# Nanobody design against a Chloroflexota DUF512 domain-containing protein

Target sequence: MPQPRRVTLVTSVMARPVIEQFAEDIRRTERLEVQVLPIVNKFFGEEVTVAGLLCGQDVLAALEESGNLGDLVLLPRVMLDNEGVRFLDDVTVEEFKARLPVRVEFVRNAQETIDAIRSLAAPTREATAPKVTVRIQAR

Starting nanobody, numbered sequentially along the chain like the target: QVQLVESGGGLVQAEGSLRLSCLVSGDVRRPLGEGWYRQAPGKQREFVARIHRWKPPTYADSVRGRFTISKDNSKKTLYLQMGSLQPEDTAVYYCRLTSRGLYWGQGTQVTVSS

Folding the sequences together gives this model.
Amino acid sequence: MPQPRRVTLVTSVMARPVIEQFAEDIRRTERLEVQVLPIVNKFFGEEVTVAGLLCGQDVLAALEESGNLGDLVLLPRVMLDNEGVRFLDDVTVEEFKARLPVRVEFVRNAQETIDAIRSLAAPTREATAPKVTVRIQAR
Amino acid sequence: QVQLVESGGGLVQAEGSLRLSCLVSGDVRRPLGEGWYRQAPGKQREFVARIHRWKPPTYADSVRGRFTISKDNSKKTLYLQMGSLQPEDTAVYYCRLTSRGLYWGQGTQVTVSS
């Protein structure tokens, strides 16, 4: 029996219920293993502090500790600055991708998320989903 | 395919020292993290130590100051130097590697006698 493919969906605590439901739908319909990895989001008012829990280093540490990332790691684009270049702690997207041994995509919405996930059904070429054509941020 | 093979376990007296080795073979594409875990009889497997590429190693509180994790990249070998061993350190020790997959060795027995 061939092994199911696996993707890792990184999410915030606030988004977790929606992402968990989304992941369950995908597991059922695509026969794909989905690991949901929540990163603690402390952007609520009483916890004013600090970049630490949402920074690129914390995301990297969580991915390192979790392991078994599969073929694709998907992160919310909102974790990056407005220009899509870096995390709150100045880890750049280039550095982040260079540290991971798996394909990494930052997604803006449900459509991009589904397109990226479905690209795994065509392993002989990259996904036909629209790639961001911005030459600097998409890398 | 990736294989992890532990060695260096054995019987040692309390307060003694032991060095475990974990040889990594196969196609390992930029491992994210490598570490040691242990499992005493009847207990759950627990974290011992982890080496990172971009920050100092992390250790379980129960072993901090007594154990040192290190790696020799040229030999593709992960080490756990264990000092001041106590009977409570008796367990099967496993090395673990994270990457696209999650890999475990078969384990090596460490027995600390009083």
């Amino acid at each position: 029996m061939p092994q199911p493919r696996r993707v890792t969906l990184v999410t915030s605590v606030m988004a977790r219920p929606v992402i968990e439901q989304f992941a369950e739908d995908i597991r059922r319909t695509e026969r794909l293993e989905v690991q949901v990895l929540p990163i603690v989001n402390k952007f609520f008012g009483e916890e004013v502090t600090v970049a630490g829990l949402l920074c690129g280093q914390d995301v990297l540490a969580a991915l390192e500790e979790s392991g078994n990332l599969g073929d694709l790691v998907l992160l919310p684009r909102v974790m990056l600055d407005n220009e899509g270049v870096r995390f709150l702690d100045d880890v750049t997207v280039e550095e982040f991708k260079a540290r991971l041994p798996v394909r990494v995509e930052f997604v803006r919405n449900a459509q991009e998320t589904i397109d990226a996930i479905r690209s795994l059904a065509a392993p002989t070429r990259e996904a036909t989903a629209p790639k961001v054509t911005v030459r600097i941020q998409a890398r | 395919q990736v294989q992890l093979v532990e060695s260096g376990g054995g019987l040692v007296q309390a307060e003694g020292s032991l060095r475990l080795s974990c040889l990594v073979s196969g196609d390992v594409r930029r491992p994210l993290g490598e570490g040691w875990y242990r499992q005493a009889p009847g207990k759950q497997r627990e974290f011992v130590a982890r080496i990172h590429r971009w920050k100092p190693p992390t250790y379980a509180d129960s072993v901090r100051g007594r154990f040192t994790i290190s790696k020799d990249n040229s030999k593709k070998t992960l080490y756990l130097q264990m000092g001041s061993l106590q009977p409570e350190d008796t367990a099967v020790y496993y090395c673990r590697l994270t990457s696209r997959g999650l890999y475990w060795g078969q384990g090596t027995q460490v027995t600390v006698s009083s």

All structures and binding outcomes here are computed predictions, not laboratory measurements.

## The CDR loops and the target's helix and loop surface

Trial 1 edits the binder with Arg53Phe, Ser99Gly and Leu102Glu. In the starting design, the first incumbent, Arg53 has no steady contact, Ser99 grazes target Asn68, Leu69 and Pro101, and Leu102 rests on target Asn68. Of the two designs, the variant is predicted to be the far better binder, and it becomes the incumbent.

Phe53 packs against target Leu60 and Arg99, Gly99 forms a backbone hydrogen bond with target Leu69, and Glu102 lies on target Gly67. Some contacts shift elsewhere, with binder Arg30 taking Trp54's place on target Arg99. The ring probably adds nonpolar contact while glycine lets CDR3 approach the target's main chain, though no edit is isolated.

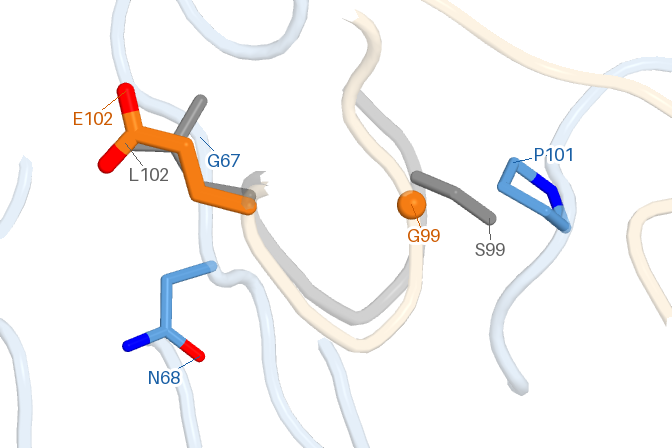
Ser99Gly and Leu102Glu near target Gly67, Asn68 and Pro101, with old side chains gray, new ones orange and target residues blue. The close-ups each come from a single predicted structure, whose polar contacts are dashed; the text counts only contacts that most of the models share.

Trial 2 makes Pro31Val, His52Tyr and Thr98Ala. Pro31 has no steady contact, His52 packs on and hydrogen-bonds to target Glu64, and Thr98 sits against target Gly67. Following these edits, the nanobody is predicted to bind much more weakly, so the incumbent stays.

Val31 brushes target Arg99 and Pro101, Tyr52 has no steady partner, and Ala98 touches target Glu64 and Gly67. Binder Arg50 and Arg96 gain salt bridges to target Glu64, while Arg30 stops packing on target Arg99. This mix does not clearly explain the drop, although losing proline may loosen CDR1.

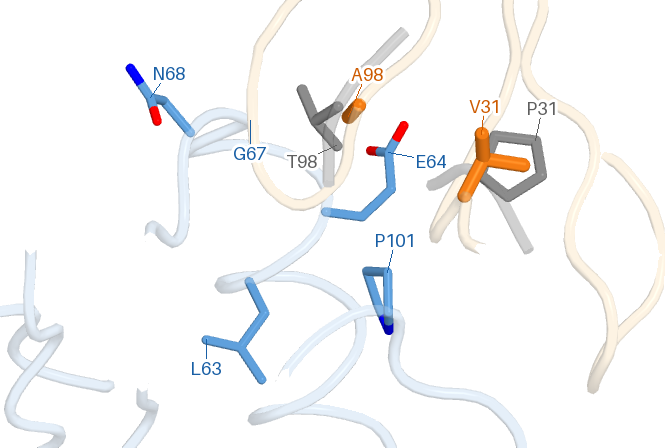
Thr98Ala and Pro31Val beside target Glu64, Gly67 and Pro101.

## CDR3 along the target loop, CDR2 beside the helices

Trial 3 combines Arg50Lys, Gly99Asn and Arg100Lys. Arg50 leans on target Glu64, and Gly99 bonds to the backbone of target Leu69. Arg100 makes backbone hydrogen bonds with target Leu69 and Gly70, forms a salt bridge with target Asp71 and packs on target Val102. Judged against the incumbent, the edits greatly diminish predicted binding. The variant has no reliable placement, so its contacts are unknown. Lysine keeps the charge but lacks arginine's flat, hydrogen-bonding head, and asparagine may crowd the backbone pairing.

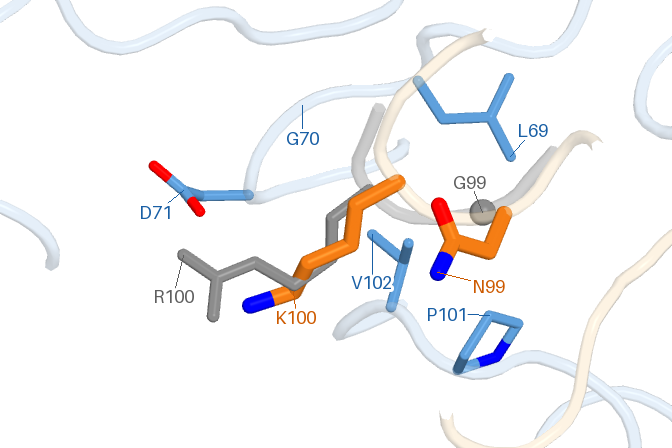
Arg100Lys and Gly99Asn near target Leu69, Gly70 and Asp71.

Trial 4 brings Phe53Trp, Trp54Val and Arg100Gln. Phe53 covers target Leu60 and Arg99, Trp54 covers target Leu60, Ala61 and Glu64, and Arg100 pairs with target Asp71. The incumbent is by far the better predicted binder of the two. No convincing complex emerges. Glutamine cannot form the salt bridge, and the reshaped CDR2 tip may fit poorly.

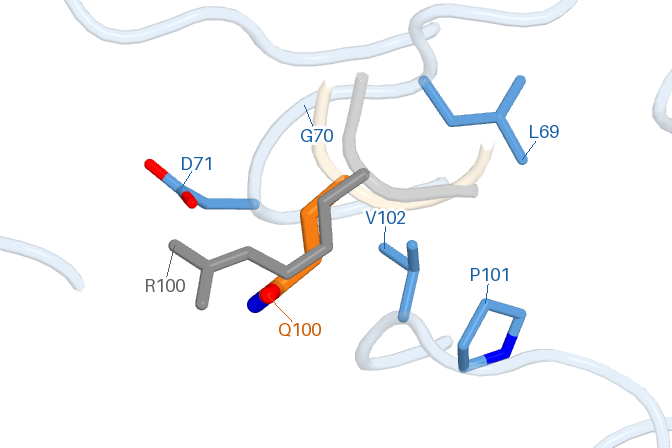
Arg100Gln beside target Gly70, Asp71 and Val102.

Trial 5 tests Gly33Pro, Phe53Ile and Arg96Asp. Gly33 skims target Glu64, Phe53 meets target Leu60 and Arg99, and Arg96 hydrogen-bonds to the backbone of target Glu64 and Glu65. With these edits, expected binding is much weaker. The variant's position is uncertain. Aspartate cannot donate those hydrogen bonds and may be repelled by the glutamates, while proline could distort CDR1.

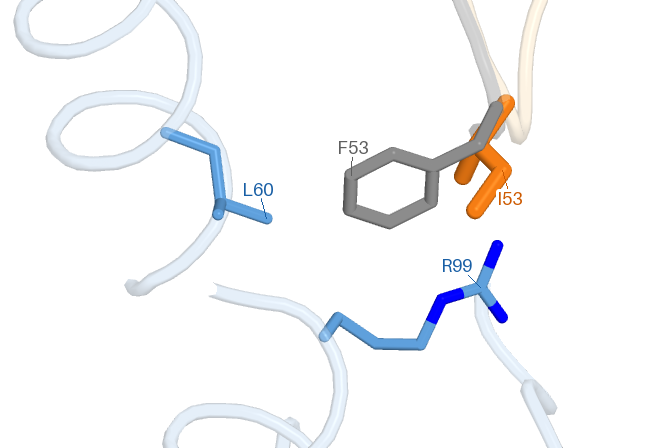
Phe53Ile with target Leu60 and Arg99.

Trial 6 pairs Arg100Gly with Glu102His. Arg100 reaches target Asp71 and Val102, and Glu102 rests on target Gly67. Relative to the incumbent, the pair sharply reduces modelled binding. No dependable pose results. Glycine could keep the backbone bonds but gives up the salt bridge and packing, a plausible cause that cannot be separated from the histidine's effect.

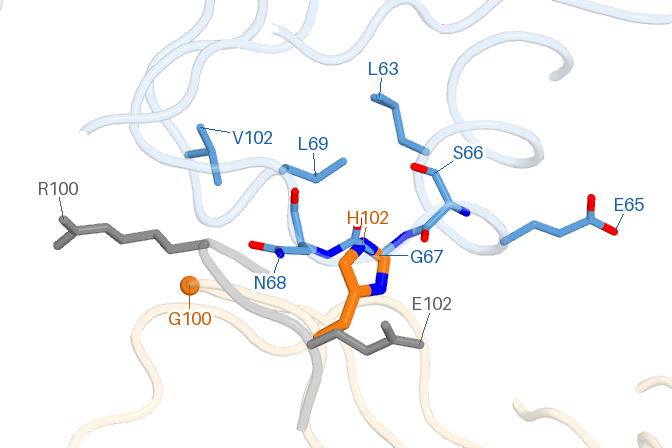
Arg100Gly and Glu102His near target Gly67, Leu69 and Val102.

Trial 7 makes Phe53Tyr, Trp54Asp and Gly99Ala. Both aromatics touch target Leu60, Trp54 also meets target Ala61 and Glu64, and Gly99 pairs with target Leu69. Between incumbent and variant, the prediction strongly favors the incumbent. The variant finds no clear seat. Aspartate puts a negative charge near target Glu64 in place of a broad ring, and even a methyl group may be awkward at binder position 99.

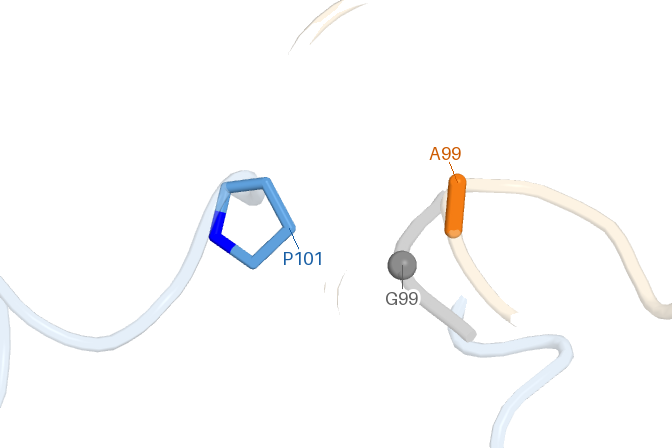
Gly99Ala next to target Pro101.

Trial 8 introduces Arg96Leu, Arg100Asn and Gly101Lys. Arg96 bonds to the backbone of target Glu64 and Glu65, Arg100 bridges to target Asp71, and Gly101 grazes target Asn68. After these edits, the nanobody is expected to bind far more weakly. Its orientation is unresolved. Removing both arginines probably strips CDR3 of its polar anchors on this acidic surface.

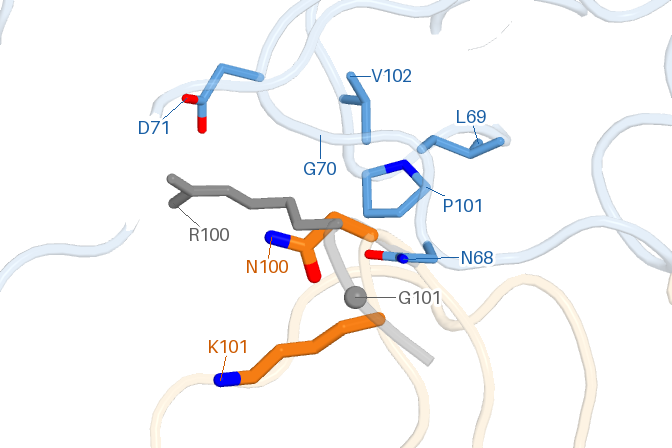
Arg100Asn and Gly101Lys near target Asn68, Gly70 and Asp71.

Trial 9 applies Arg50Lys, Lys55Tyr and Glu102Thr. Arg50 lies against target Glu64, Lys55 has no steady partner, and Glu102 touches target Gly67. Compared with the incumbent, the edits bring a large loss of predicted binding. There is no trustworthy pose, and the modest original contacts do not explain why. Arg50Lys recurs from trial 3, which makes it a suspect.

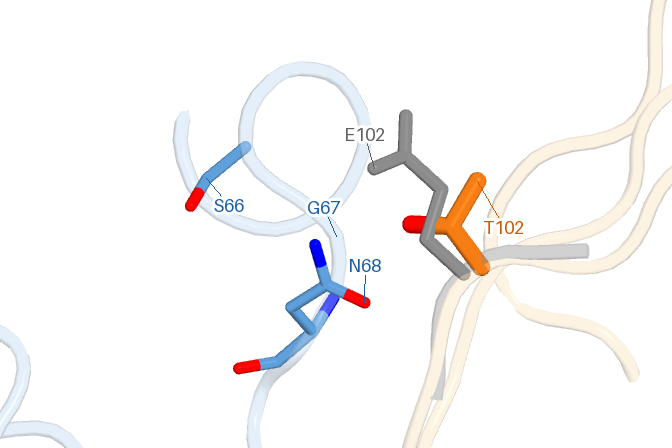
Glu102Thr beside target Ser66, Gly67 and Asn68.

Trial 10 combines Gly33Glu, Phe53Pro and Gly99Lys. Gly33 brushes target Glu64, Phe53 packs on target Leu60 and Arg99, and Gly99 bonds to target Leu69. The incumbent is predicted to be much the stronger binder. The variant cannot be placed with confidence. Glu33 would face a like charge, proline may bend CDR2, and lysine adds bulk where the backbones meet.

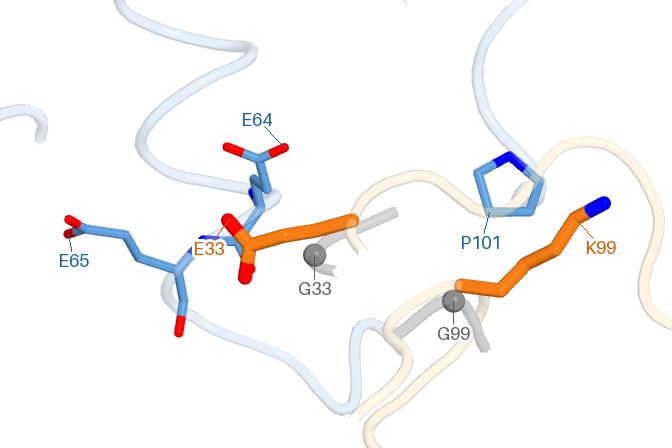
Gly99Lys and Gly33Glu near target Glu64, Glu65 and Pro101.

Trial 11 makes Phe53Ser, Lys55Leu and Gly101Trp. Phe53 rests on target Leu60 and Arg99, Lys55 lacks a steady contact, and Gly101 skims target Asn68. Following the edits, computed binding is much weaker.

Trp101 packs on target Gly70, but Ser53 only grazes target Glu64, and Leu55 only grazes target Gln57 and Ala61. Binder Arg30 also loses its packing on target Arg99. The new ring in CDR3 may not make up for the one removed from CDR2.

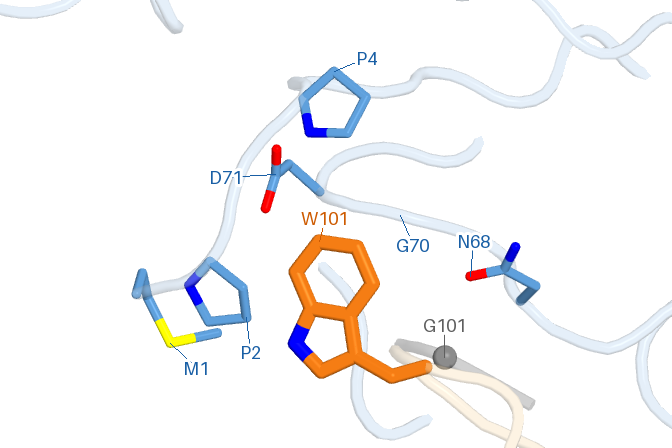
Gly101Trp among target Pro4, Asn68, Gly70 and Asp71.

## CDR1 and CDR3 around target Leu63, Glu64 and Gly67

Trial 12 tests Leu32Glu, Arg100Lys and Gly101Thr. Leu32 nestles among target Leu63, Glu64, Leu100 and Pro101, Arg100 pairs with target Asp71, and Gly101 brushes target Asn68. Judged against the incumbent, the edits greatly reduce predicted binding. No reliable complex forms in the model. Burying a carboxylate in a largely nonpolar patch beside another glutamate is probably costly, and lysine may again be a poor substitute for Arg100.

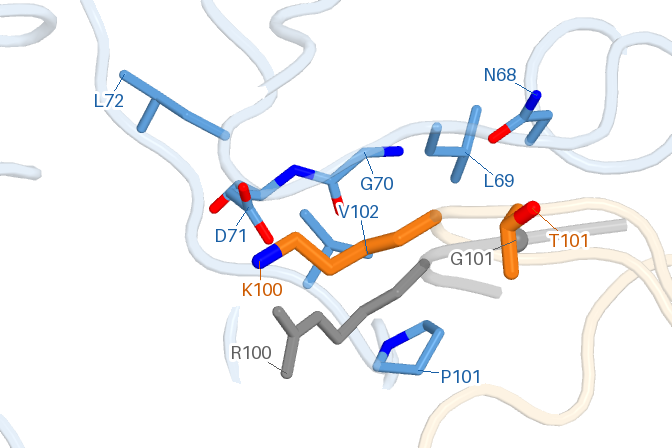
Arg100Lys and Gly101Thr beside target Asn68, Asp71 and Val102.

Trial 13 brings Trp54Tyr, Thr98His and Arg100Asn. Trp54 spans target Leu60, Ala61 and Glu64, Thr98 meets target Gly67, and Arg100 reaches target Asp71. Of the two designs, the incumbent is expected to bind far better. The variant's pose is uncertain. Asparagine forfeits the salt bridge, and histidine may be too large to lie so close to the target's backbone.

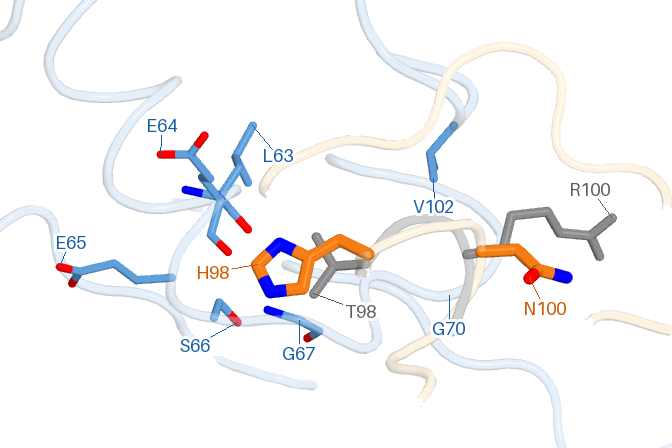
Arg100Asn and Thr98His near target Glu64, Gly67 and Gly70.

Trial 14 applies Leu32Tyr, Thr98Ile and Glu102Leu. Leu32 packs among target Leu63, Glu64, Leu100 and Pro101, while Thr98 and Glu102 both touch target Gly67. With these edits, predicted binding is far weaker. No clear placement emerges. Leu102 was accommodated in the starting complex, so crowding by Tyr32 or Ile98 seems the likelier cause.

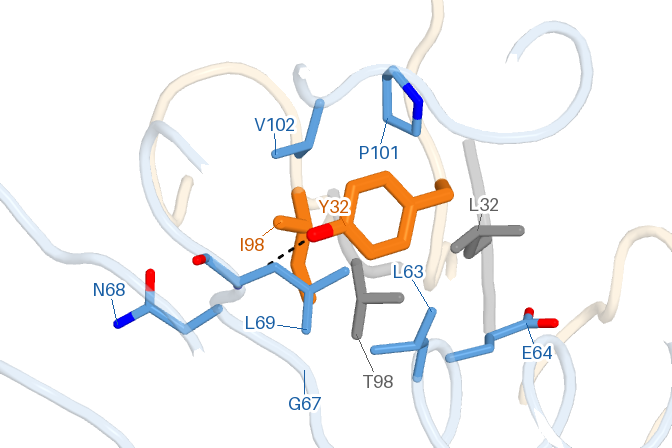
Leu32Tyr and Thr98Ile near target Leu63, Gly67 and Pro101.

Trial 15 makes Gly33Ser, His52Tyr and Gly101Asn. Gly33 grazes target Glu64, His52 packs on and hydrogen-bonds to that same residue, and Gly101 skims target Asn68. Relative to the incumbent, the edits improve predicted binding, and the variant takes over.

Ser33 packs on and hydrogen-bonds to target Glu64, Tyr52 packs against it, and binder Arg50 gains a salt bridge to it. Asn101 only brushes target Gln3, Gly67 and Asn68. Binder Arg30 shifts its packing from target Arg99 to Pro101, and Trp54 returns to target Arg99. Serine may supply the hydrogen bond that His52 gave up, which could be why Tyr52 fares differently here than in trial 2.

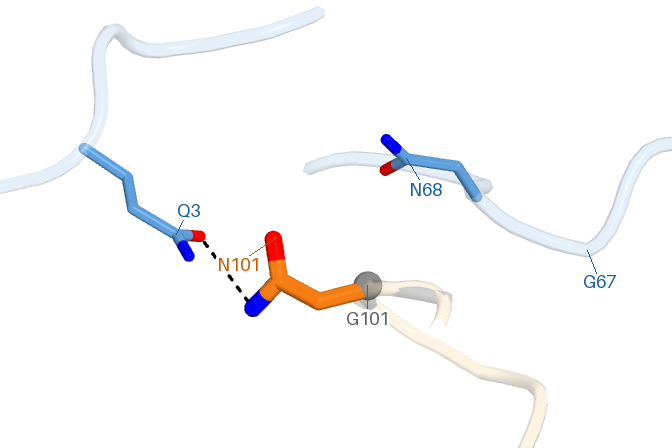
Gly101Asn beside target Gln3, Gly67 and Asn68.

## Positions flanking the loop tips

Trial 16 combines Arg29Tyr, Glu102Lys and Tyr103Ile. Arg29 and Tyr103 have no steady contacts, and Glu102 lies on target Gly67 and Asn68. The incumbent is the better predicted binder by a wide margin and stays.

Lys102 keeps that packing and adds a backbone hydrogen bond with target Gly67, while Tyr29 and Ile103 stay unengaged. Binder Arg96 loses its bond to the backbone of target Glu65. These small shifts do not account for so large a drop.

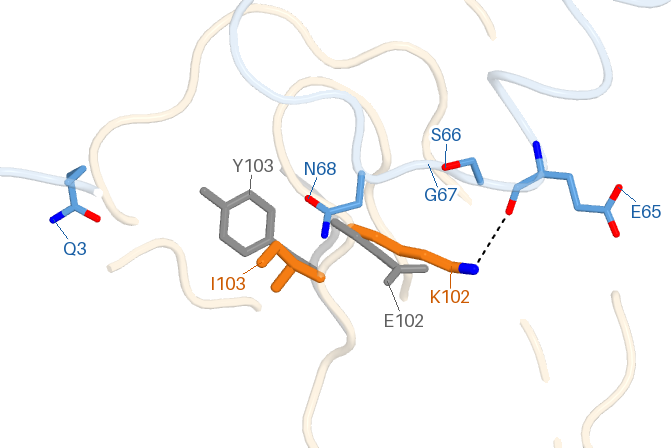
Glu102Lys and Tyr103Ile near target Glu65, Gly67 and Asn68.

Trial 17 introduces Leu32Val, Thr98His and Tyr103Val. Leu32 fills the space by target Leu63, Glu64, Leu100 and Pro101, Thr98 rests on target Gly67, and Tyr103 has no steady partner. Following the edits, the nanobody is expected to bind much more weakly. It has no dependable pose. Valine may be too short for the nonpolar patch, and histidine may again crowd target Gly67.

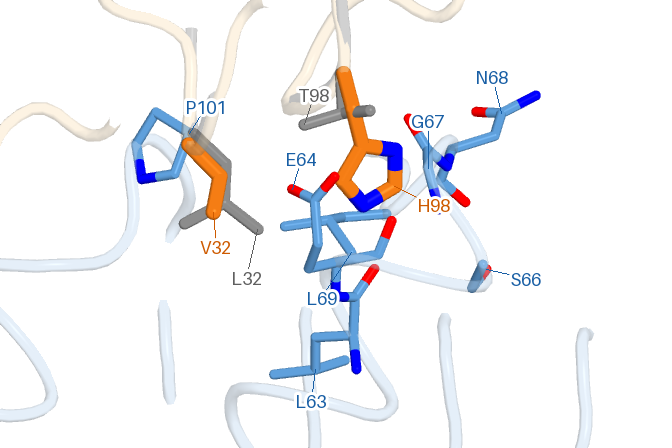
Leu32Val and Thr98His near target Leu63, Gly67 and Pro101.

Trial 18 pairs Pro56Thr with Thr98Ala. Pro56 has no steady contact, and Thr98 sits against target Gly67. Judged against the incumbent, the pair improves predicted binding, and both edits are kept.

Thr56 remains unengaged, and Ala98 still packs on target Gly67. Binder Arg30 gains a hydrogen bond to the backbone of target Arg99, while Phe53 stops packing on that residue. A smaller side chain may let CDR3 settle closer, or removing proline may relax CDR2, but the contacts do not decide between them. Since Tyr52 and Ala98 both work in this background, Pro31Val becomes the main suspect in trial 2.

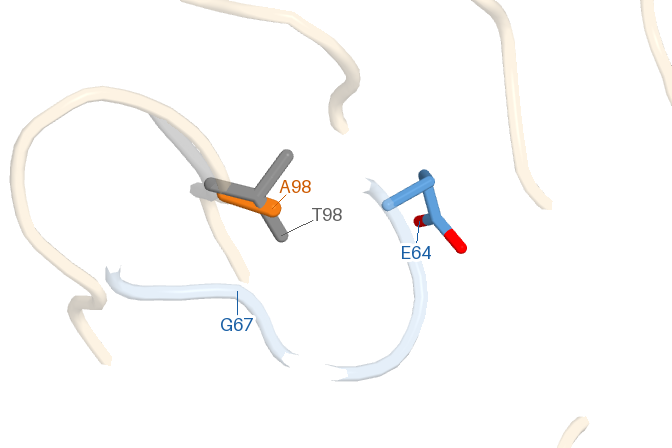
Thr98Ala beside target Glu64 and Gly67.

## The complex as a whole

The trial 18 variant is the best overall, with a confidently modelled interface and far better predicted binding than the start. It carries Gly33Ser, His52Tyr, Arg53Phe, Pro56Thr, Thr98Ala, Ser99Gly, Gly101Asn and Leu102Glu.

Final sequence: QVQLVESGGGLVQAEGSLRLSCLVSGDVRRPLSEGWYRQAPGKQREFVARIYFWKTPTYADSVRGRFTISKDNSKKTLYLQMGSLQPEDTAVYYCRLAGRNEYWGQGTQVTVSS

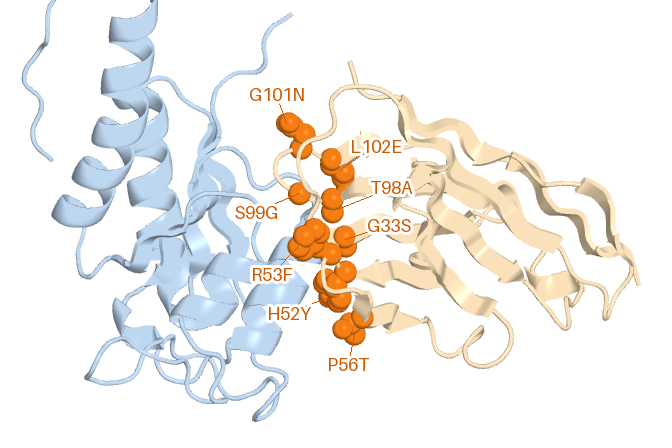
The final complex, with the target pale blue, the binder pale orange and side chains that differ from the start as orange spheres.

## What this target wants from a binder

Every trial bundles edits, so preferences at single positions are inferences. The predictions favor a CDR3 that pairs its backbone with the target loop from Gly67 to Gly70. That suggests a small residue such as alanine at binder position 98, glycine at 99, and arginine at 100 to reach target Asp71 and Val102. Binder Glu102 adds packing and a backbone bond at target Gly67.

Around target Glu64, they favor hydrogen-bond donors and positive charge from binder Ser33, Arg50 and Arg96, with Tyr52 packing alongside. Binder Leu32 suits the patch of target Leu63, Leu100 and Pro101, and binder Arg30 holds the backbone of target Ala98, Arg99 and Leu100. Binder Trp54 packs on target Arg99. Phe53 also appears worth keeping, although it is not among the final contacts.

The predictions disfavor acidic side chains facing target Glu64, bulk at binder positions 98 and 99, and the tested replacements for binder Leu32 and the arginines at 50, 96 and 100, even lysine at 50 or 100.